Designing a minibinder against UPF0122 protein Selsp_1448

The surface we want to cover on UPF0122 protein Selsp_1448, from Selenomonadaceae, is made mostly of helices, with a few loop residues alongside. Like many protein surfaces, it mixes nonpolar side chains with polar and charged ones. The binder is a miniprotein of 83 residues.

Target sequence: MLERLFHLAELFDMYGMLLTEKQRRCLELHLFGDFSLAEVGEAVGVSRQAAYDIIHRSEQALEGYEEKLGLLRRLAKEHEELAAIGEAIRKLRTEENDAAIEAVLQRISRLLGAQREVQHDF

Starting design: SGYGPADPIALRDYLREKEGRITPTLMRFLIVAVKQIVHSMDRLEDRVDFLKMVKEENPELLANARKKYANDPIMREAFAGVN

Predicted starting complex, target first:
Amino acid sequence: MLERLFHLAELFDMYGMLLTEKQRRCLELHLFGDFSLAEVGEAVGVSRQAAYDIIHRSEQALEGYEEKLGLLRRLAKEHEELAAIGEAIRKLRTEENDAAIEAVLQRISRLLGAQREVQHDF
Amino acid sequence: SGYGPADPIALRDYLREKEGRITPTLMRFLIVAVKQIVHSMDRLEDRVDFLKMVKEENPELLANARKKYANDPIMREAFAGVN
């Protein structure tokens, strides 16, 4: 149950722009805002049943986009590969090449999507 | 309930996996998950221990949950046991 809800949140981050504004609003209120279906209906101006139908179809749409496009799955795979490359390169570090290794690791960190900060824990 | 009991260990593991990669959307979802987990527990001591773990793993998440659920009696009681 919790794992599915985390998955829906990730799908929403990836594909939420492909939903209509009403679909996004209903999902945001219900999943992220802790609104009951009745409360969602009040906020959006629809019945409780209509809110359920909109949310259900929106979840199906998000799953369908991932089924067709696989962008979330691809990014997860690329993240795993880059992390493994970074680890392998870290093992090659010597006093003579430390600066070059660090520069490569910083480029890998940018590709992993980590914000550039004082953090160096990839 | 319609969503069933949430798993505090699963949340801890997720927070550790996602360290530094929690988007604002994901943060909003996690705030709700914290409330759901607290409500799924029967004992105050367990609720307090869970929130202490959340504080250790992600202080921002704890602070946001405290703010959002300030008026929830169960959450208020549990937060009173957390510094």
């Amino acid at each position: 149950m919790l794992e599915r809800l985390f998955h829906l949140a990730e799908l929403f981050d990836m594909y939420g722009m492909l939903l209509t504004e009403k679909q996004r609003r209903c999902l945001e209120l219900h999943l992220f805002g802790d609104f009951s279906l009745a409360e969602v209906g009040e906020a959006v101006g629809v019945s409780r049943q209509a809110a359920y139908d909109i949310i259900h179809r929106s979840e199906q749409a998000l799953e369908g986009y991932e089924e067709k496009l696989g962008l979330l799955r691809r990014l997860a795979k690329e993240h795993e590969e880059l992390a493994a490359i970074g680890e392998a390169i870290r093992k090659l570090r010597t006093e003579e090449n430390d600066a070059a290794i660090e520069a490569v690791l910083q480029r890998i960190s940018r590709l992993l999507g980590a914000q550039r900060e004082v953090q160096h824990d990839f | 309930s319609g969503y069933g009991p949430a798993d505090p260990i699963a949340l801890r593991d997720y927070l550790r996996e996602k360290e530094g990669r929690i988007t604002p959307t994901l943060m909003r979802f996690l705030i709700v998950a914290v409330k759901q987990i607290v409500h799924s527990m029967d004992r105050l001591e367990d609720r307090v221990d869970f929130l202490k773990m959340v504080k250790e793993e992600n202080p921002e998440l704890l602070a946001n949950a405290r703010k959002k659920y300030a008026n929830d009696p169960i959450m208020r009681e549990a937060f009173a046991g957390v510094n």

Every structure and outcome here is predicted by a model, so experiments might tell a different story. Each trial makes one substitution in the current lead, the best design so far. The starting design has no reliably predicted position on the target, so we begin without contacts to read.

1. What happens with R21Q, in a loop of the binder? Predicted binding is essentially unchanged. Glutamine gives up arginine's positive charge and some of its reach, while remaining polar and able to form hydrogen bonds. Neither version settles convincingly on the target, so we cannot say what either side chain touches. The starting design remains the current lead.

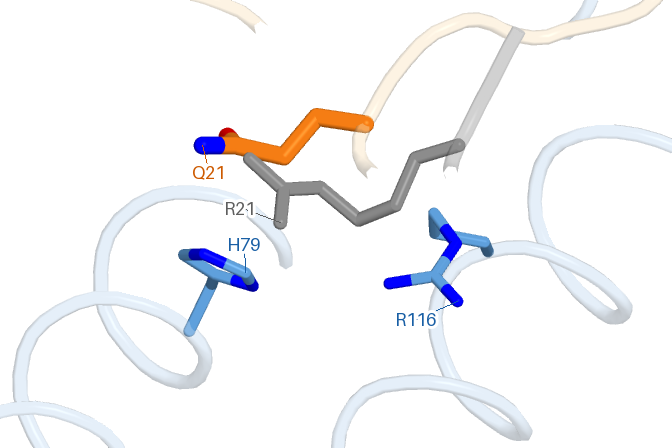
The binder's R21Q substitution, with the old side chain in gray, the new one in orange, and target residues H79 and R116 in blue. Here and below, any dashes link polar atoms that lie close in one sampled model; only those that persist from model to model count as bonds in the text.

2. How does the design respond to K35T, in its second helix? The variant underperforms in silico. Threonine removes a positive charge and branches close to the backbone, a shape that helices tend to dislike. Either could matter, but there is no dependable model of the complex before or after, and the substitution is dropped.

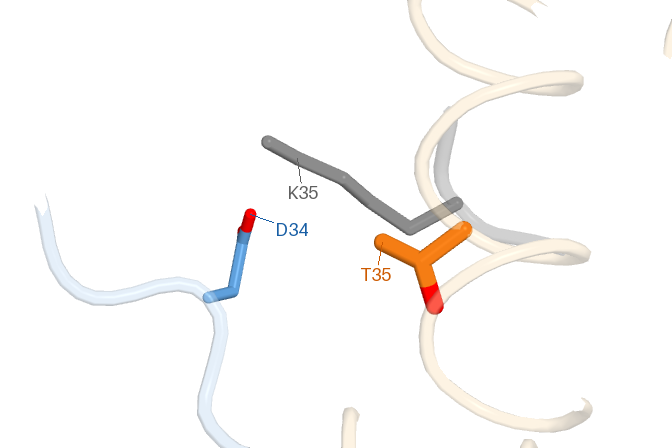
K35T on the binder, shown with the target's D34.

3. And what about K35N, at the same position? This too is computed to be unfavorable, and the binder's placement stays uncertain. Asparagine and threonine differ in shape, but both are shorter than lysine, neutral, and less at home in a helix. We can tentatively infer that lysine's reach, charge or helical preference is useful here. K35 stays.

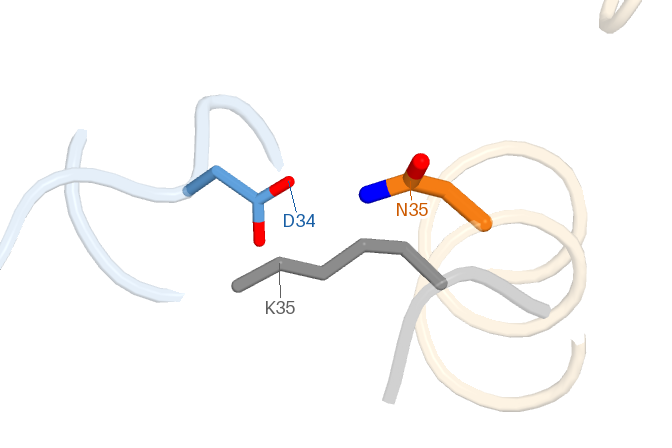
A close view of K35N and target residue D34.

4. What does D7S do in the binder's first helix? It leaves predicted binding about where it was. A negatively charged aspartate becomes a smaller, neutral serine, and neither design has a trustworthy position from which to read contacts. With no gain to carry forward, the current lead keeps D7.

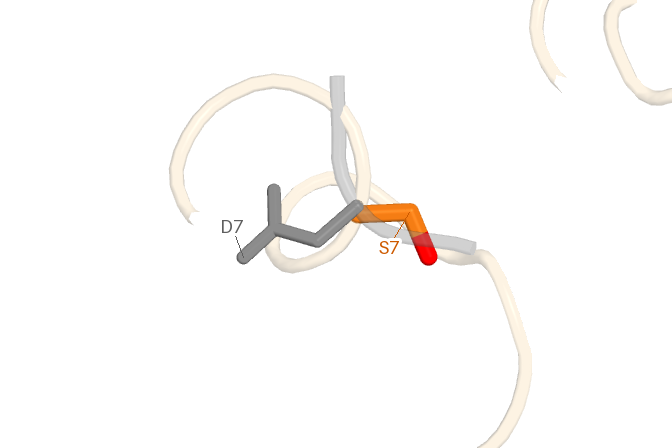
The binder's D7S substitution, with no target residue near enough to be drawn.

5. Suppose we make T23K, in the loop leading into the second helix: what follows? Predicted binding is reduced. A compact side chain with a hydroxyl group gives way to a long, positively charged one. Threonine just ahead of a helix can cap it by hydrogen bonding to the backbone, so a lost cap is one possibility. Neither complex is modelled firmly enough to explain the result, and T23 is retained.

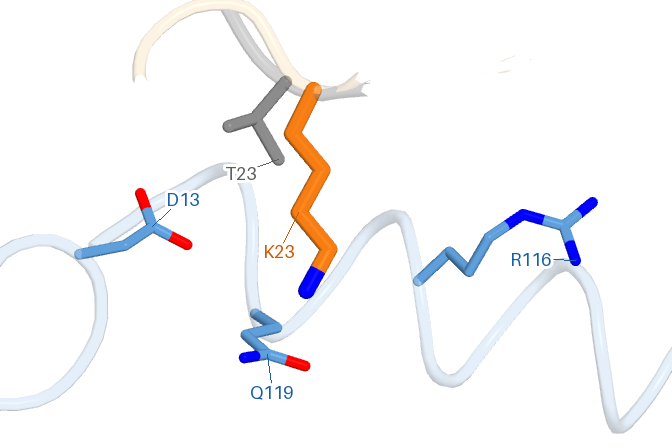
T23K, drawn with D13, R116 and Q119 of the target.

6. What would you expect from A10L, in the first helix? The design is predicted to bind far more tightly, and it now takes up a well-defined position on the target. Yet the new leucine only grazes the target's L2, E3 and F6, contacts too light to explain so large a gain by themselves. Perhaps the extra nonpolar bulk steadies the binder's helices, or tips the balance toward one way of docking. A10L is carried forward in the current lead.

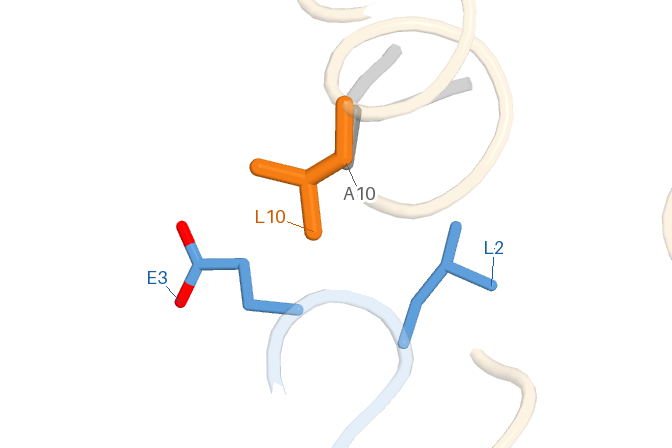
A10L on the binder, with target residues L2 and E3.

7. How does P24Q, at the start of the second helix, compare with this new lead? It underperforms badly in silico. The proline makes only glancing contact with the target's H120, but with glutamine the whole binder loses its defined placement. Proline restricts the backbone and often sits well in the first turn of a helix, so its value may lie more in shaping the binder than in touching the target. We keep P24.

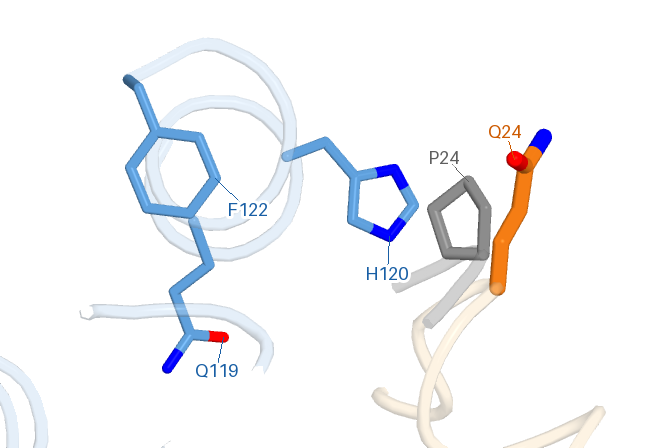
P24Q, shown alongside the target's Q119, H120 and F122.

8. What does the loop substitution R21Q do now that L10 is present? Predicted binding is again about the same. Arginine packs against the target's H79 and hydrogen bonds to it, and glutamine does both as well, which suggests that this contact needs no positive charge. Elsewhere, the binder's Y3 loses its packing on target L2, at no evident net cost. The current lead keeps its arginine.

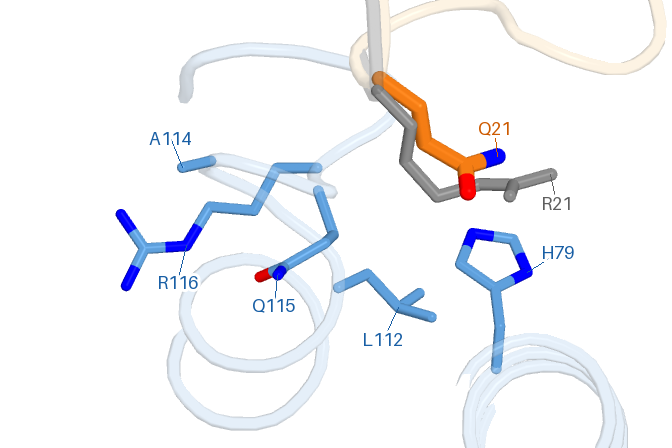
R21Q with target residues H79, L112, A114, Q115 and R116.

9. What comes of L30Y, in the second helix? Predicted binding is sharply reduced. The leucine rests against the ring of the target's F6, whereas the tyrosine variant cannot be placed with any confidence. Two aromatic rings can pair well, but tyrosine is longer and flatter than leucine and carries a polar hydroxyl. It probably fits poorly in the space that leucine fills, and L30 stays.

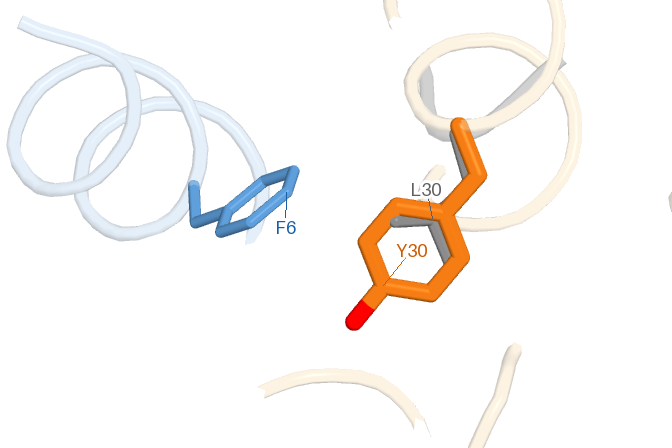
The binder's L30Y substitution and the target's F6.

10. How does Y14H, an exchange of one ring for another in the first helix, turn out? It is computed to be strongly unfavorable. The tyrosine does two jobs, packing against target F6 and hydrogen bonding to target E10. With histidine, no reliable docking remains. Its smaller, more polar ring plausibly cannot both cover the phenylalanine and reach the glutamate, so the current lead retains Y14.

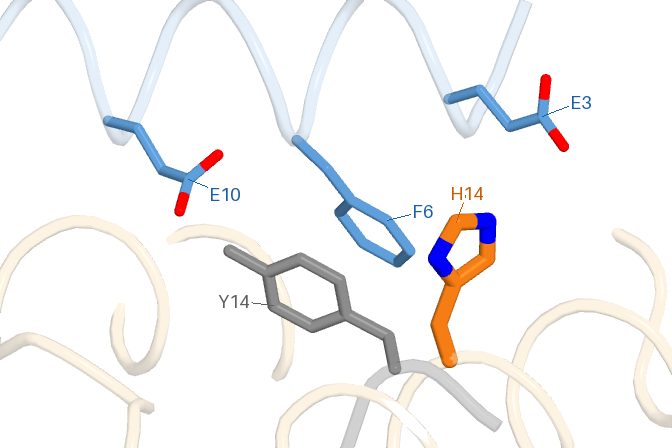
Y14H, drawn with E3, F6 and E10 of the target.

11. What about L11F, a turn earlier in the same helix? This variant is predicted to bind much more weakly. Leucine packs against the target's F6, and replacing it leaves the binder's position unresolved. Both side chains are hydrophobic, so size and shape are the likely issue: a rigid ring may crowd its neighbors where a branched leucine fits. The substitution is set aside.

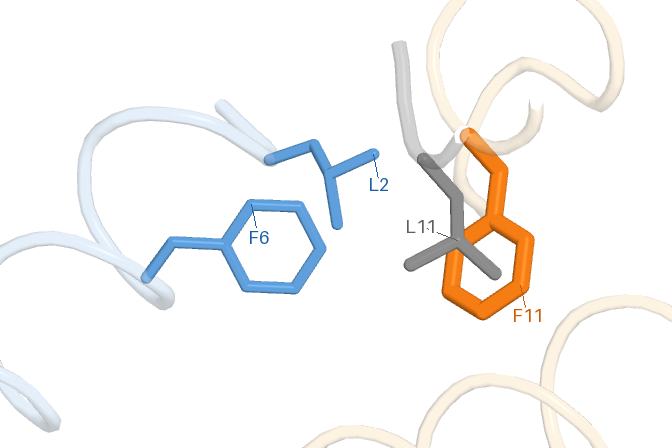
A close view of L11F with target residues L2 and F6.

12. Where does K18L, farther along the first helix, take us? It falls far behind the current lead in silico. The lysine forms a salt bridge with the target's E10, and the leucine variant has no dependable bound arrangement. Leucine suits a helix but offers nothing to a carboxylate, so the lost charge pairing is a reasonable explanation. K18 remains.

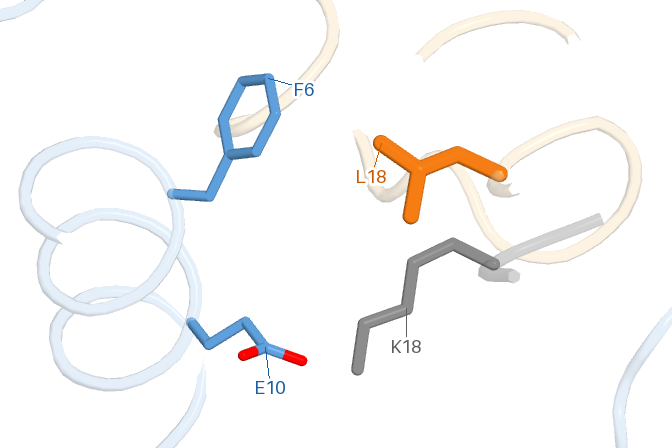
K18L on the binder, with the target's F6 and E10.

13. What is the effect of A33I, in the second helix? Predicted binding is improved. Alanine scarcely reaches the target's L2, while isoleucine packs against it, presumably filling space beside a nonpolar partner. Elsewhere, the binder's R28 gains a salt bridge with target E28, and its Y3 loses packing on target L2, so the benefit may not be entirely local. The current lead now carries A10L and A33I.

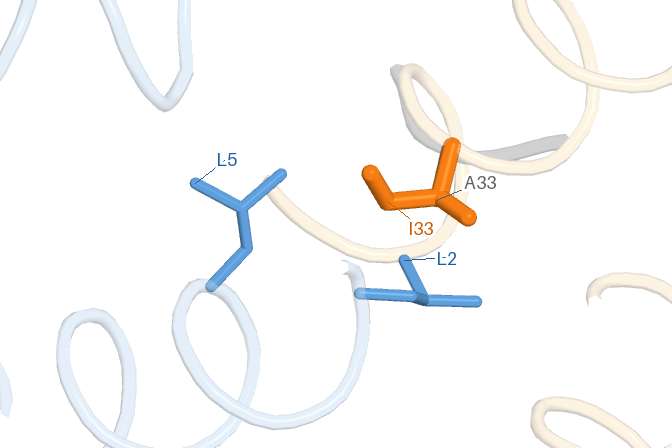
A33I, shown with L2 and L5 of the target.

14. How does L26M, nearer the start of that helix, fare? It is computed to be highly unfavorable. Leucine and methionine both pack against the target's A9 and E10, so the direct contacts do not explain the difference. In the binder's first helix, however, L11 loses its packing on target F6 and Y14 loses its packing on target E10. The longer, more flexible methionine may alter how the two helices sit together. We keep L26.

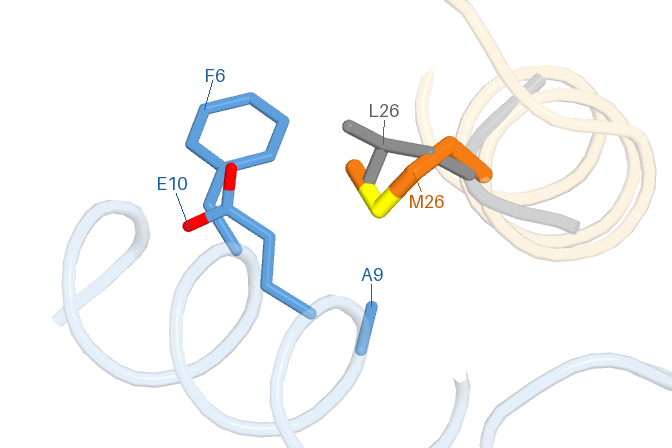
L26M with target residues F6, A9 and E10.

15. What happens when F29L replaces a ring in the middle of the second helix? The variant outperforms the current lead in silico. Phenylalanine packs against the target's L5, F6, A9 and F32, and leucine keeps all of these except A9. Around it the interface rearranges: the binder's T25 now packs on target A9, I33 on target F6, and Y3 on target L2. Meanwhile the binder's L10 gives up packing on target L2 and E3, and L11 on target F6. The smaller side chain may let the second helix settle more snugly. F29L joins A10L and A33I in the current lead.

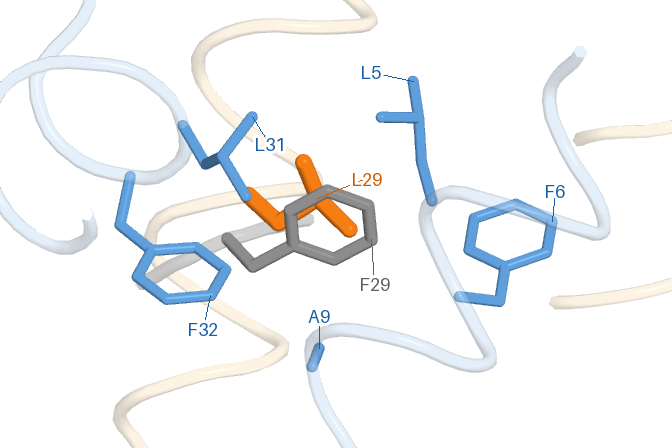
F29L, drawn with the target's L5, F6, A9, L31 and F32.

16. What would you predict for R21Q in this setting? Here the design is predicted to bind more weakly. The loop arginine packs against both H79 and R116 of the target, whereas glutamine keeps only R116. The binder's D7 also loses its packing on target L2, although L26 gains some on target F6. In trial 8, glutamine reproduces arginine's contacts and the outcome is neutral, so the longer side chain seems to matter only in the present arrangement. R21 stays.

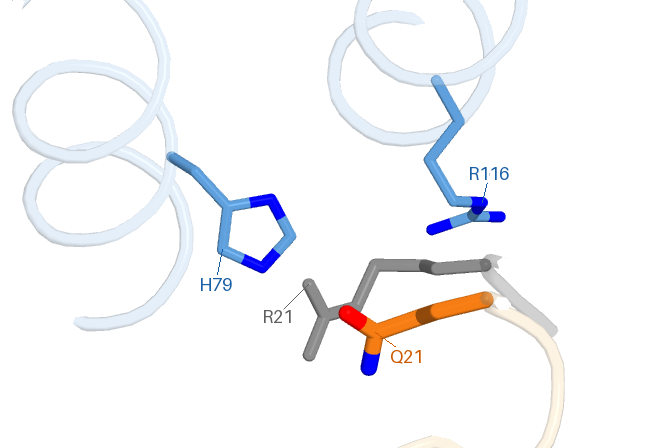
R21Q on the binder, alongside target residues H79 and R116.

17. How does the second helix take L26I, which swaps leucine for its isomer? Predicted binding drops steeply. In the current lead, leucine only brushes the target's F6 and A9, and isoleucine touches these and E10 just as lightly. The larger changes lie elsewhere: the binder's Y3 and D7 stop packing on target L2, and K18 loses its salt bridge with target E10. As with methionine, contacts from the first helix suffer, suggesting that leucine's exact shape helps to position that helix. The substitution is not kept.

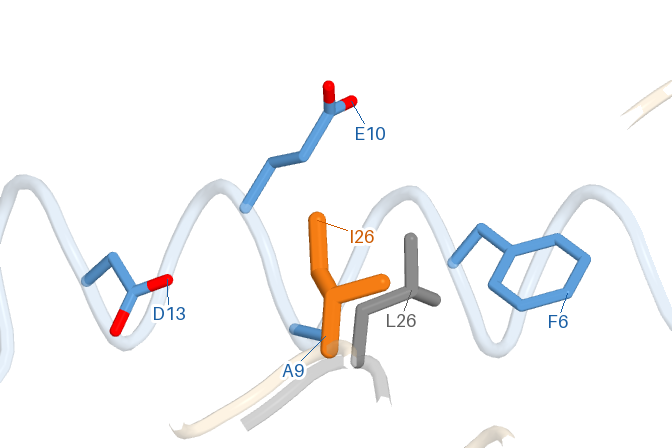
L26I, shown with F6, A9, E10 and D13 of the target.

18. What does K68A do, over in the fourth helix? It underperforms by a wide margin in silico. Lysine lightly touches the target's G33 and D34, and alanine makes no consistent contact. The binder's Y3 also shifts from target M1 and L2 to pack on L5 and L31, hydrogen bonding to the backbone of L31, while the binder's D7 loses its packing on target L2. A positive charge near D34 may help to orient the binder, though such slight contact does not account for the size of the effect. K68 is retained.

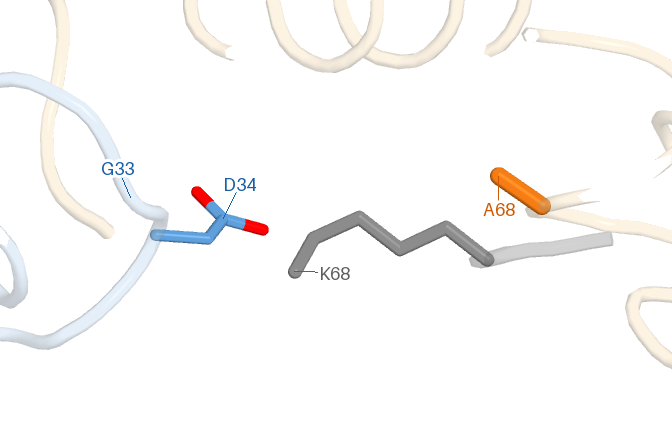
K68A with target residues G33 and D34.

19. And how does L11Y play out in the first helix? The variant is predicted to bind far more weakly. Leucine now just skims the target's L2 and F6, and tyrosine skims only L2. The binder's Y3 and D7 lose their packing on target L2, while L26 gains packing on target F6. Since phenylalanine also does poorly here, the bulky ring is a likelier cause than the hydroxyl. L11 stays.

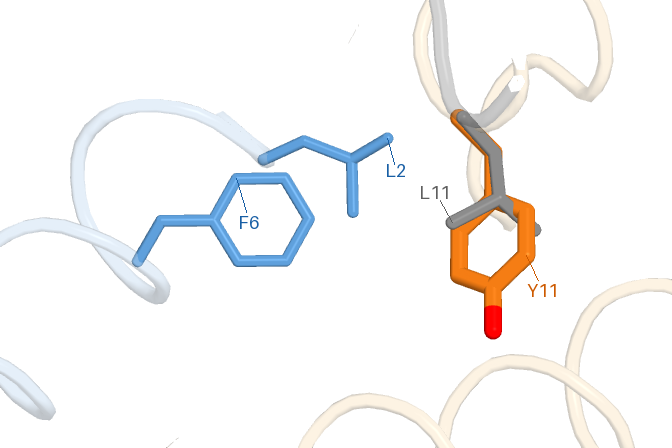
L11Y on the binder, drawn with the target's L2 and F6.

The best design overall is the lead from trial 15, carrying A10L, F29L and A33I. It far outperforms the starting design in silico, and its interface is predicted with confidence.

Final design: SGYGPADPILLRDYLREKEGRITPTLMRLLIVIVKQIVHSMDRLEDRVDFLKMVKEENPELLANARKKYANDPIMREAFAGVN

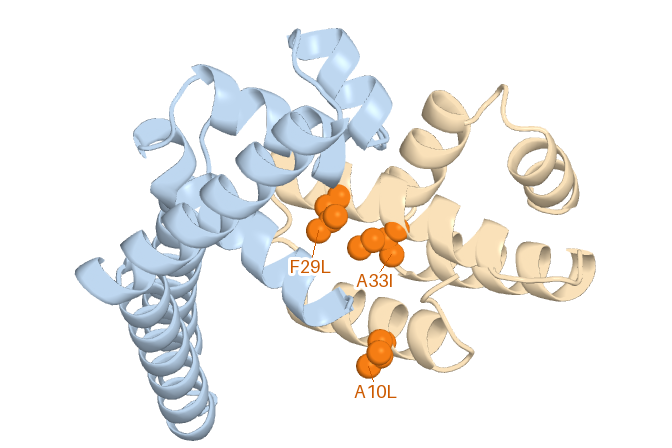
The whole final complex, with the target in pale blue, the binder in pale orange, and the side chains that differ from the start as orange spheres.

So what does this target want from a binder? At the center, the predictions favor medium-sized aliphatic side chains over the target's L2, L5, F6 and F32. The binder's L29, L30 and I33 supply them, while its Y14 adds a ring against target F6, and its Y3 and D7 rest on target L2. Leucine is also strongly favored over alanine at binder position 10, despite making little direct contact.

Around that center, the predictions favor positive charges and hydrogen bond donors facing the target's acidic residues. The binder's K18 pairs with target E10, and its T23 and T25 hydrogen bond to target D13. Target D34 receives a salt bridge from the binder's K35 and hydrogen bonds from Q36 and Y69, with K68 close by. The binder's long R21 lies against target H79 and R116. Some of these roles, including those of T25, Q36 and Y69, rest on the modelled structure alone.

The predictions argue against aromatic rings at binder positions 11 and 30, histidine at 14, lysine at 23, and removing the lysines at 18, 35 or 68. They also favor keeping P24 and L26, which show that a residue with only modest contact can still matter greatly to predicted binding.